The target is a plasmid stabilization system protein from Deinococci, or possibly one domain of it. Its binding site is mostly helical surface with a short stretch of strand, and it mixes charged side chains with hydrophobic ones.

Target sequence: MTFEVVFTREADADLEAITDTRTRAAIIRKASELETEPMAKGKPLSGSLKDYRSLRAAGQRYRTIYQVGVLEGRVTVVVIGIRQEDDKRDVYGVAGKR

The binder is a 76-residue minibinder that meets this site with two helices and the loop between them.

Starting design: MTTEEQIRQAEAGMSITGELYIYFEREAATGKDEVEDPDVMSRQEAKNLAALAERYFNNYKAEREALRAQLAREQQ

Here is the predicted structure of the unmutated complex.
């Protein structure tokens, strides 16, 4: 089954903030993999993010947080950001606020 | 968010995806048919990603046009 990968307006803004084109391209390349088997890729999240999954991108520094709508055949990317456990800009902290 | 702000977001999407289209087209022009390193993009993968970027660009363009029509109605 092939899924349509779409980005929220907030995820578009996250991508816009990453001005390096090679990094953007790597993120998009990894996100395109979610067109197939999105529930077998990335890892499931827990707690307040229990309905989301996280995909590693751009040399494992970036995470793409997404939700799978199986009935709609759609993957919705909601956050793109870096993994920094001790930083308020950490992608998982941002995802929890959205 | 205002209709005008939504138009600016759609235009930003067009700009980003247009730049990605050019990037992937360049990668396709210089890519190899067979690549063993998973971190290296094959010619066909680059062509596929260029097509994806073009699709996103066209979606943003269509959204911008719909929003422009909406803005015109709001200003009557």
């Amino acid at each position: 089954m092939t899924f349509e990968v779409v980005f929220t307006r907030e995820a578009d803004a996250d991508l816009e903030a990453i001005t390096d084109t090679r990094t953007r391209a790597a993120i998009i390349r990894k996100a395109s993999e979610l067109e197939t088997e999105p529930m077998a890729k990335g890892k499931p999240l827990s707690g307040s993010l229990k309905d989301y999954r996280s995909l590693r991108a751009a040399g494992q520094r970036y995470r793409t947080i997404y939700q799978v709508g199986v009935l709609e055949g759609r993957v919705t990317v909601v956050v793109i950001g870096i993994r920094q456990e001790d930083d308020k800009r950490d992608v998982y902290g941002v995802a929890g606020k959205r | 968010m205002t209709t005008e702000e939504q138009i600016r977001q759609a235009e930003a999407g067009m700009s980003i995806t247009g730049e990605l289209y050019i990037y992937f087209e360049r990668e396709a022009a210089t890519g190899k048919d067979e690549v063993e390193d998973p971190d290296v993009m094959s010619r066909q993968e680059a062509k596929n990603l260029a097509a994806l970027a073009e699709r996103y660009f066209n979606n943003y363009k269509a959204e911008r046009e719909a929003l422009r029509a909406q803005l015109a109605r709001e200003q009557q």

Every structure here is a computer model, and every rise, fall or tie in affinity is an estimate, with nothing measured.

## Binder position 45

What does E45N do in the second helix? Predicted affinity decreases. The binder's Glu45 lies against the target's Arg29 and forms a salt bridge with it, while the Asn version has no reliable pose. Asn is shorter and uncharged, so losing that pairing is the likely cause.

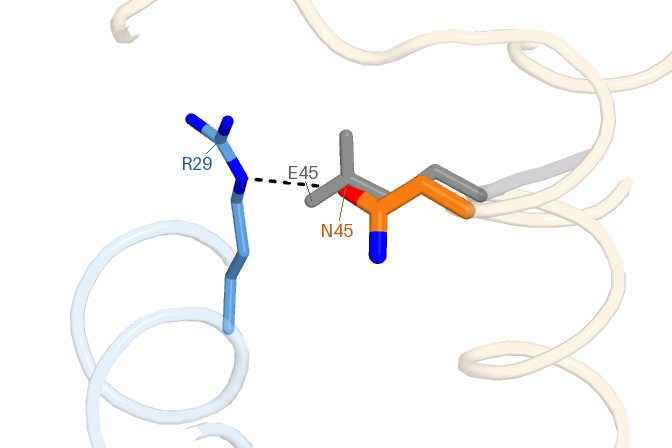
E45N beside the target's Arg29, with the old side chain gray, the new one orange and target residues blue. Dashes in these pictures mark polar contacts in a single prediction; the discussion ignores those that don't recur across predictions.

## Positions 21 and 59

How does Y21F+N59Q, one edit in each helix, fare? It ranks far worse, and its placement on the target becomes uncertain. Neither binder residue had a steady target contact, so the contacts don't explain why two conservative edits cost so much.

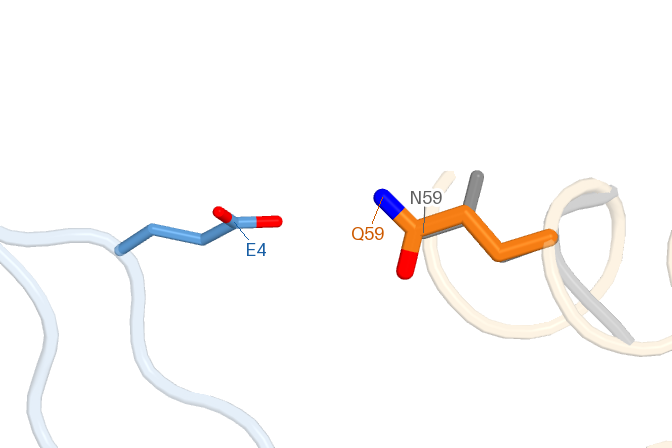
N59Q near the target's Glu4, with the variant overlaid on the earlier pose.

## Position 12

What about A12L in the first helix? Predicted affinity stays about level. Leu rests against the target's Glu16, which Ala only grazed, but the binder's Gln9 loses touch with target Arg9. The gain and loss may cancel, and the starting design remains the running best.

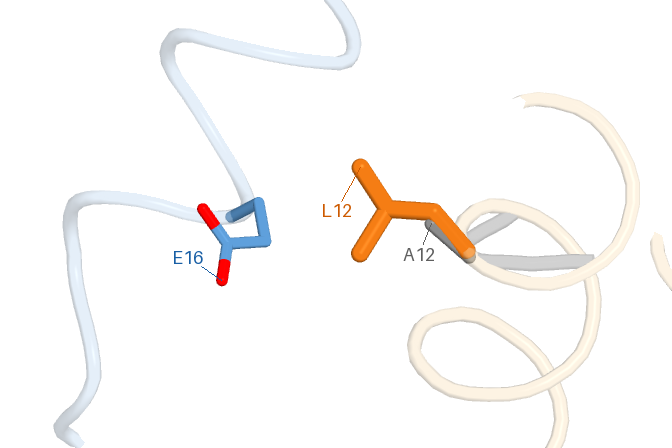
A12L next to the target's Glu16.

## Positions 20 and 45

What happens with L20H+E45K? Predicted affinity drops sharply, and no dependable pose emerges. In the first helix, the binder's Leu20 had covered target Arg24 and Ala25, and His is more polar. Lys45 puts a positive charge where Glu paired with target Arg29. Either could do the damage.

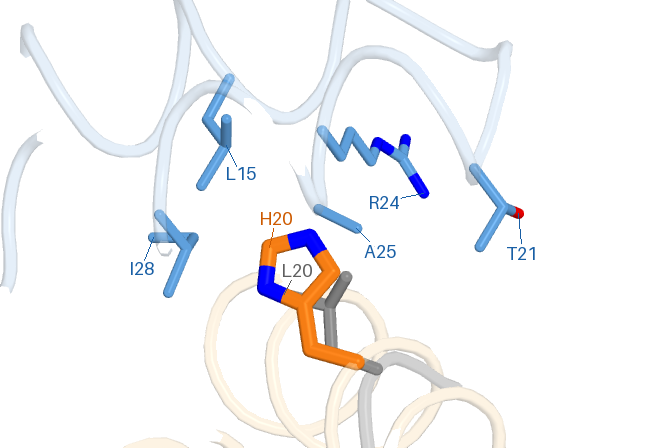
L20H near the target's Arg24, Ala25 and Ile28, with the variant overlaid on the earlier pose.

## Position 16

How does I16S, in the first helix, compare? It is expected to enhance affinity greatly and becomes the running best. Ile lay against the target's Leu15, Glu16 and Arg24, whereas Ser hydrogen-bonds to Arg24. The gain comes even as binder Met1 and Gln9 leave target Arg9. A small hydroxyl side chain seems to suit these charged neighbors better than a branched hydrocarbon.

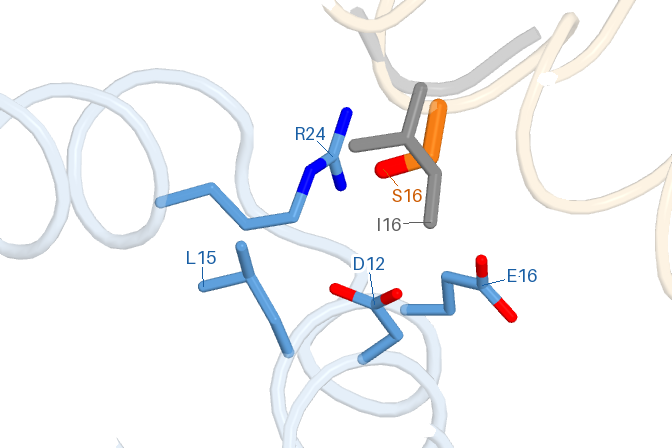
I16S among the target's Asp12, Leu15, Glu16 and Arg24.

## Position 41

With Ser16 in place, what does M41P do in the loop? The design ranks worse. Both Met and Pro sit against the target's Arg29, so the contacts offer no explanation. Proline's rigid backbone may suit this loop poorly.

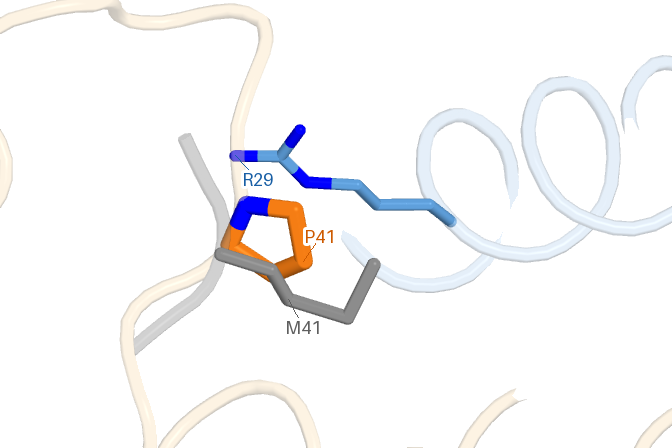
M41P beside the target's Arg29.

## Positions 49 and 56

What comes of L49Q+Y56F in the second helix? Predicted affinity decreases steeply, and the pose is no longer trustworthy. The binder's Leu49 had leaned on target Arg29, while Tyr56 lay against target Phe7 and hydrogen-bonded to the backbone of Val5. Phe lacks the hydroxyl for that bond, a plausible cause, though Gln49 may share the blame.

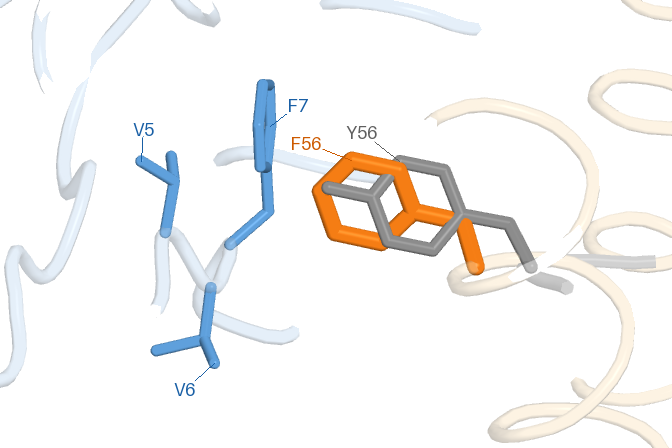
Y56F by the target's Val5, Val6 and Phe7.

## Position 39

How does the loop respond to D39W? The edit is expected to reduce affinity substantially. The binder's Asp39 made a backbone hydrogen bond to target Arg29. Trp instead settles against the target's Gly42, Lys43 and Arg56, the binder shifts, and its Tyr23 loses target Arg22. The large ring may favor a different, poorer fit.

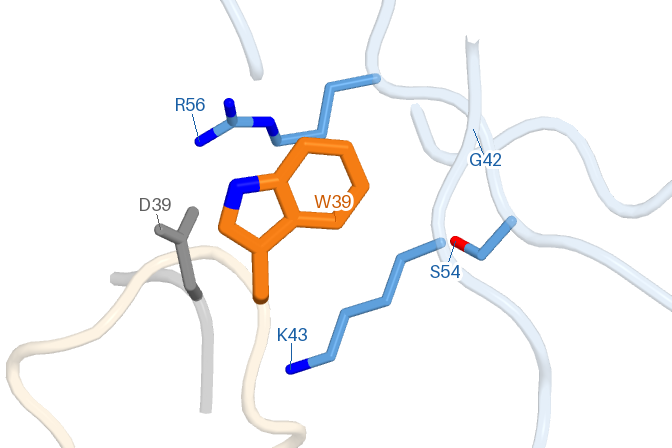
D39W near the target's Gly42, Lys43 and Arg56, with the old binder overlaid on the new pose.

## Position 60

Where does Y60N, in the second helix, land? It ranks far below the running best, with no convincing pose. The binder's Tyr60 hydrogen-bonds to target Asp12. Asn can also donate a hydrogen bond, but it is probably too short to reach.

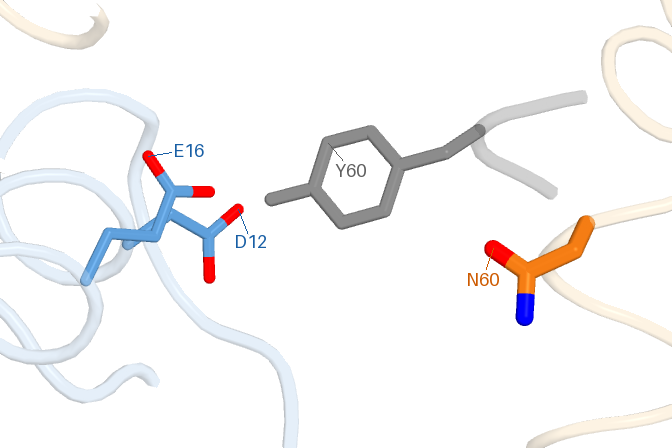
Y60N near the target's Asp12 and Glu16, with the variant overlaid on the earlier pose.

## Positions 16 and 24

What does S16W+F24V do to the first helix? Predicted affinity falls a long way. Trp16 gives up the hydrogen bond to target Arg24, instead touching Phe7, Asp12, Leu15 and Ile28 and bonding to Asp12. Val24 hardly reaches target Ala25, where Phe covered both Ala25 and Ile28. Binder Asp39 and Met41 also let go of target Arg29. Despite several new contacts, moving bulk along the helix appears to unseat the binder, though the two edits can't be separated.

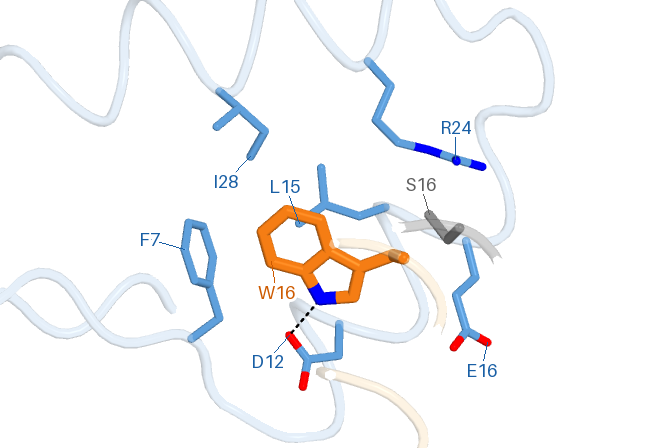
S16W among the target's Phe7, Asp12, Leu15, Arg24 and Ile28.

## Position 13

And G13M, also in the first helix? Predicted affinity increases, making this the running best. Gly offered a backbone hydrogen bond to target Glu16, while Met lies against target Asp12. Binder Met1 and Gln6 also engage target Arg9. The added contact probably helps, as may Met's stronger preference for a helix.

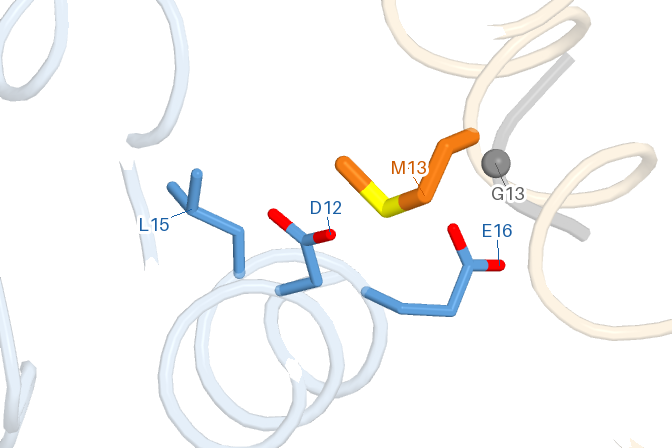
G13M near the target's Asp12, Leu15 and Glu16.

## Positions 6 and 17

What does Q6L+T17F bring to the same helix? It ranks better and takes over as the running best. Leu6 keeps Gln's contact with target Arg9 but not its hydrogen bond, and binder Met1 slips off that arginine. Thr17 had no stable partner, whereas Phe reaches the target's Leu15 and Ile28. Covering that hydrophobic pair may help, but neither edit is tested alone.

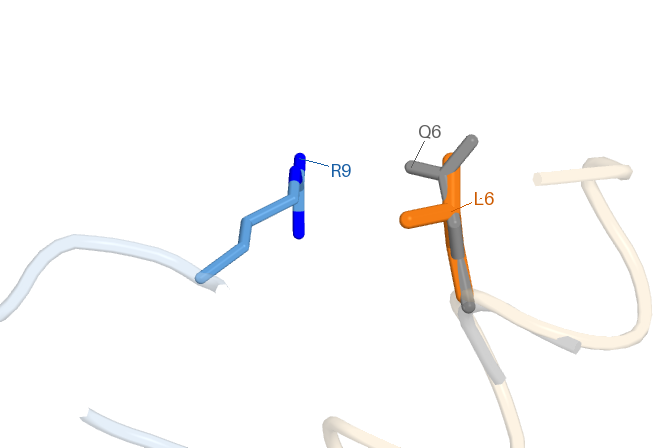
Q6L against the target's Arg9.

## Position 19

Does E19D matter in the first helix? Predicted affinity is essentially unchanged. Both acids form a salt bridge with the target's Arg24, which suggests that the arginine can accommodate either length.

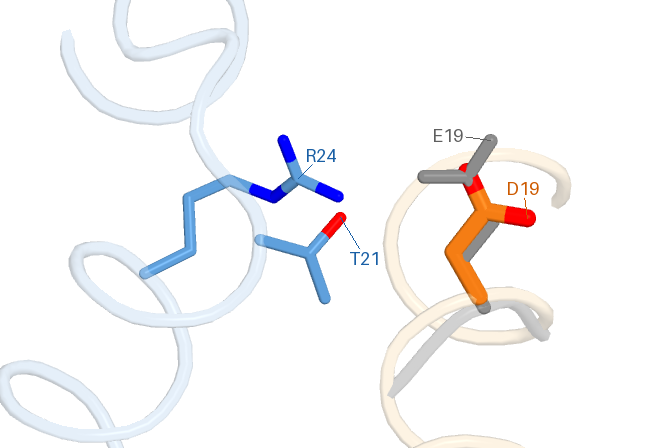
E19D near the target's Thr21 and Arg24.

## Position 63

What follows from the charge reversal E63R in the second helix? The design ranks about the same. The binder's Glu63 forms a salt bridge with target Arg9, and Arg63 forms one with target Asp12. With both charges nearby, either side chain apparently finds a partner.

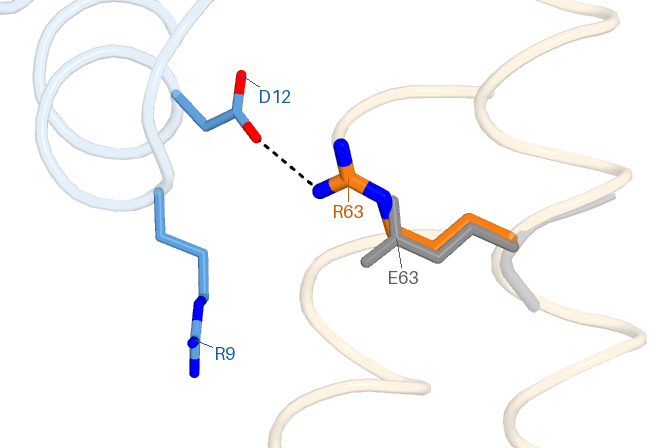
E63R with the target's Arg9 and Asp12.

## Positions 38 and 69

How about P38E+A69E? No real change in affinity is expected. In the loop, binder Glu38 keeps Pro's hydrogen bond to target Arg29, which uses the backbone and needs no particular side chain. Position 69, in the second helix, makes no lasting target contact either way.

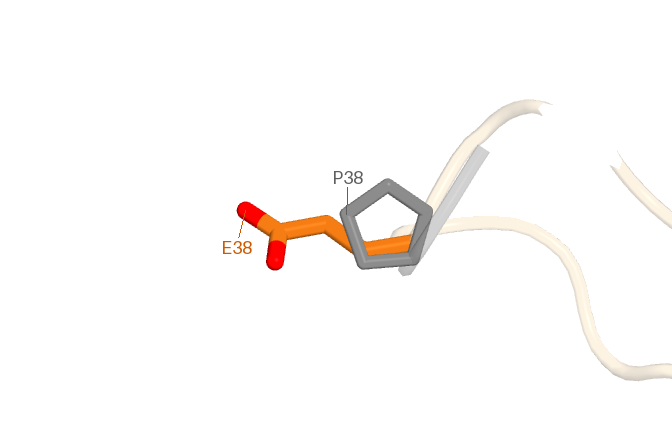
P38E, with no target residue close enough to be drawn.

## Positions 17 and 49

What is the effect of F17M+L49K? It roughly ties with the running best. Met17 loses Phe's contacts with target Leu15 and Ile28, Lys49 lies against target Arg29 as Leu did, and binder Ser16 gains a hydrogen bond to target Glu16. Unless these effects offset each other, neither Phe17 nor Leu49 is essential.

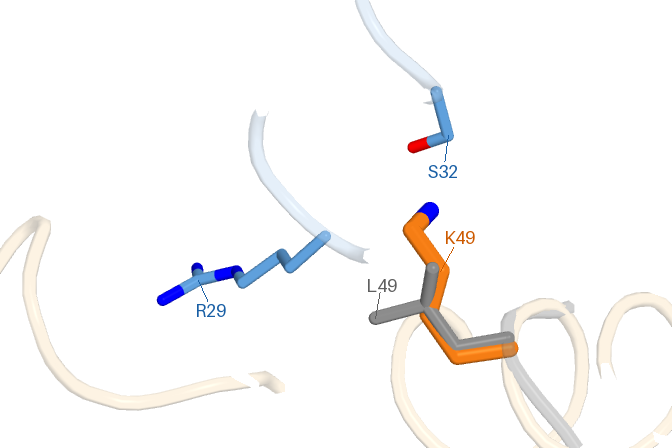
L49K near the target's Arg29 and Ser32.

## Position 24

What does F24W do in the first helix? Predicted affinity holds about steady. Trp touches target Ile28 as well as Ala25, and binder Arg8 gains a salt bridge to target Glu16. Meanwhile, binder Phe17 loses target Leu15, and Pro38 and Asp39 lose their backbone bonds to target Arg29. The larger ring seems to trade one set of contacts for another.

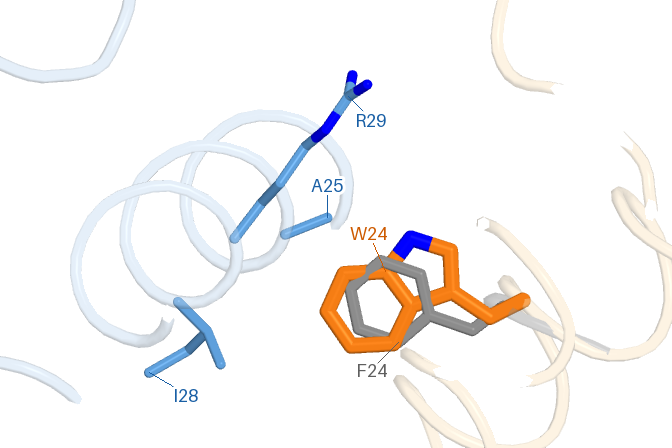
F24W by the target's Ala25, Ile28 and Arg29.

## The overall best

The best design carries Q6L+G13M+I16S+T17F, all in the first helix. It ranks far better than the start, and its modelled interface is confident.

Final design: MTTEELIRQAEAMMSSFGELYIYFEREAATGKDEVEDPDVMSRQEAKNLAALAERYFNNYKAEREALRAQLAREQQ

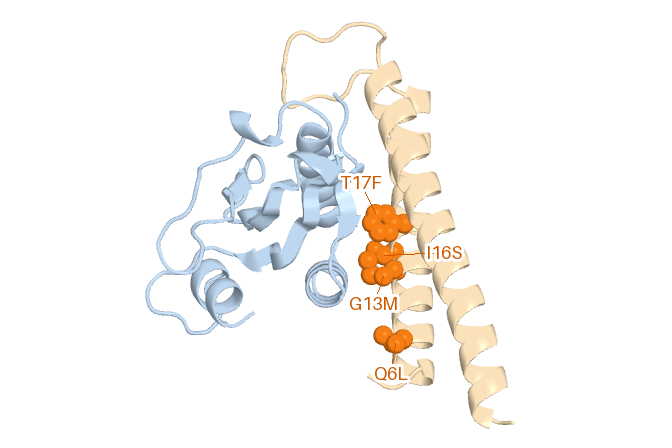
The final complex, with the target pale blue, the binder pale orange and side chains that differ from the start as orange spheres.

## What this target wants

Along the binder's first helix, the predictions favor a small polar residue at 16, where Ser bonds to target Arg24, and either acid at 19 for the same arginine. They prefer Met to Gly at 13. Leu20, Tyr23 and a large aromatic at 24 cover the surface around target Ala25. Leu6 and Phe17 help as a pair, though Phe17 may be replaceable.

The loop and second helix surround target Arg29, where the predictions favor Glu45 for its salt bridge and Met over Pro at 41. Further along, they support keeping Tyr60 for target Asp12 and, less certainly, Tyr56 for the strand at Val5 and Phe7. Binder Arg55 pairs with target Glu35 but is never varied. Positions 12, 38, 63 and 69 tolerate the edits tried.

The models argue against removing the charge at 45, shortening Tyr60, or putting Trp at 39 or Pro at 41. Bulk at 16, His at 20 and a small residue at 24 also look risky, although Trp16, His20 and Val24 appear only in paired edits.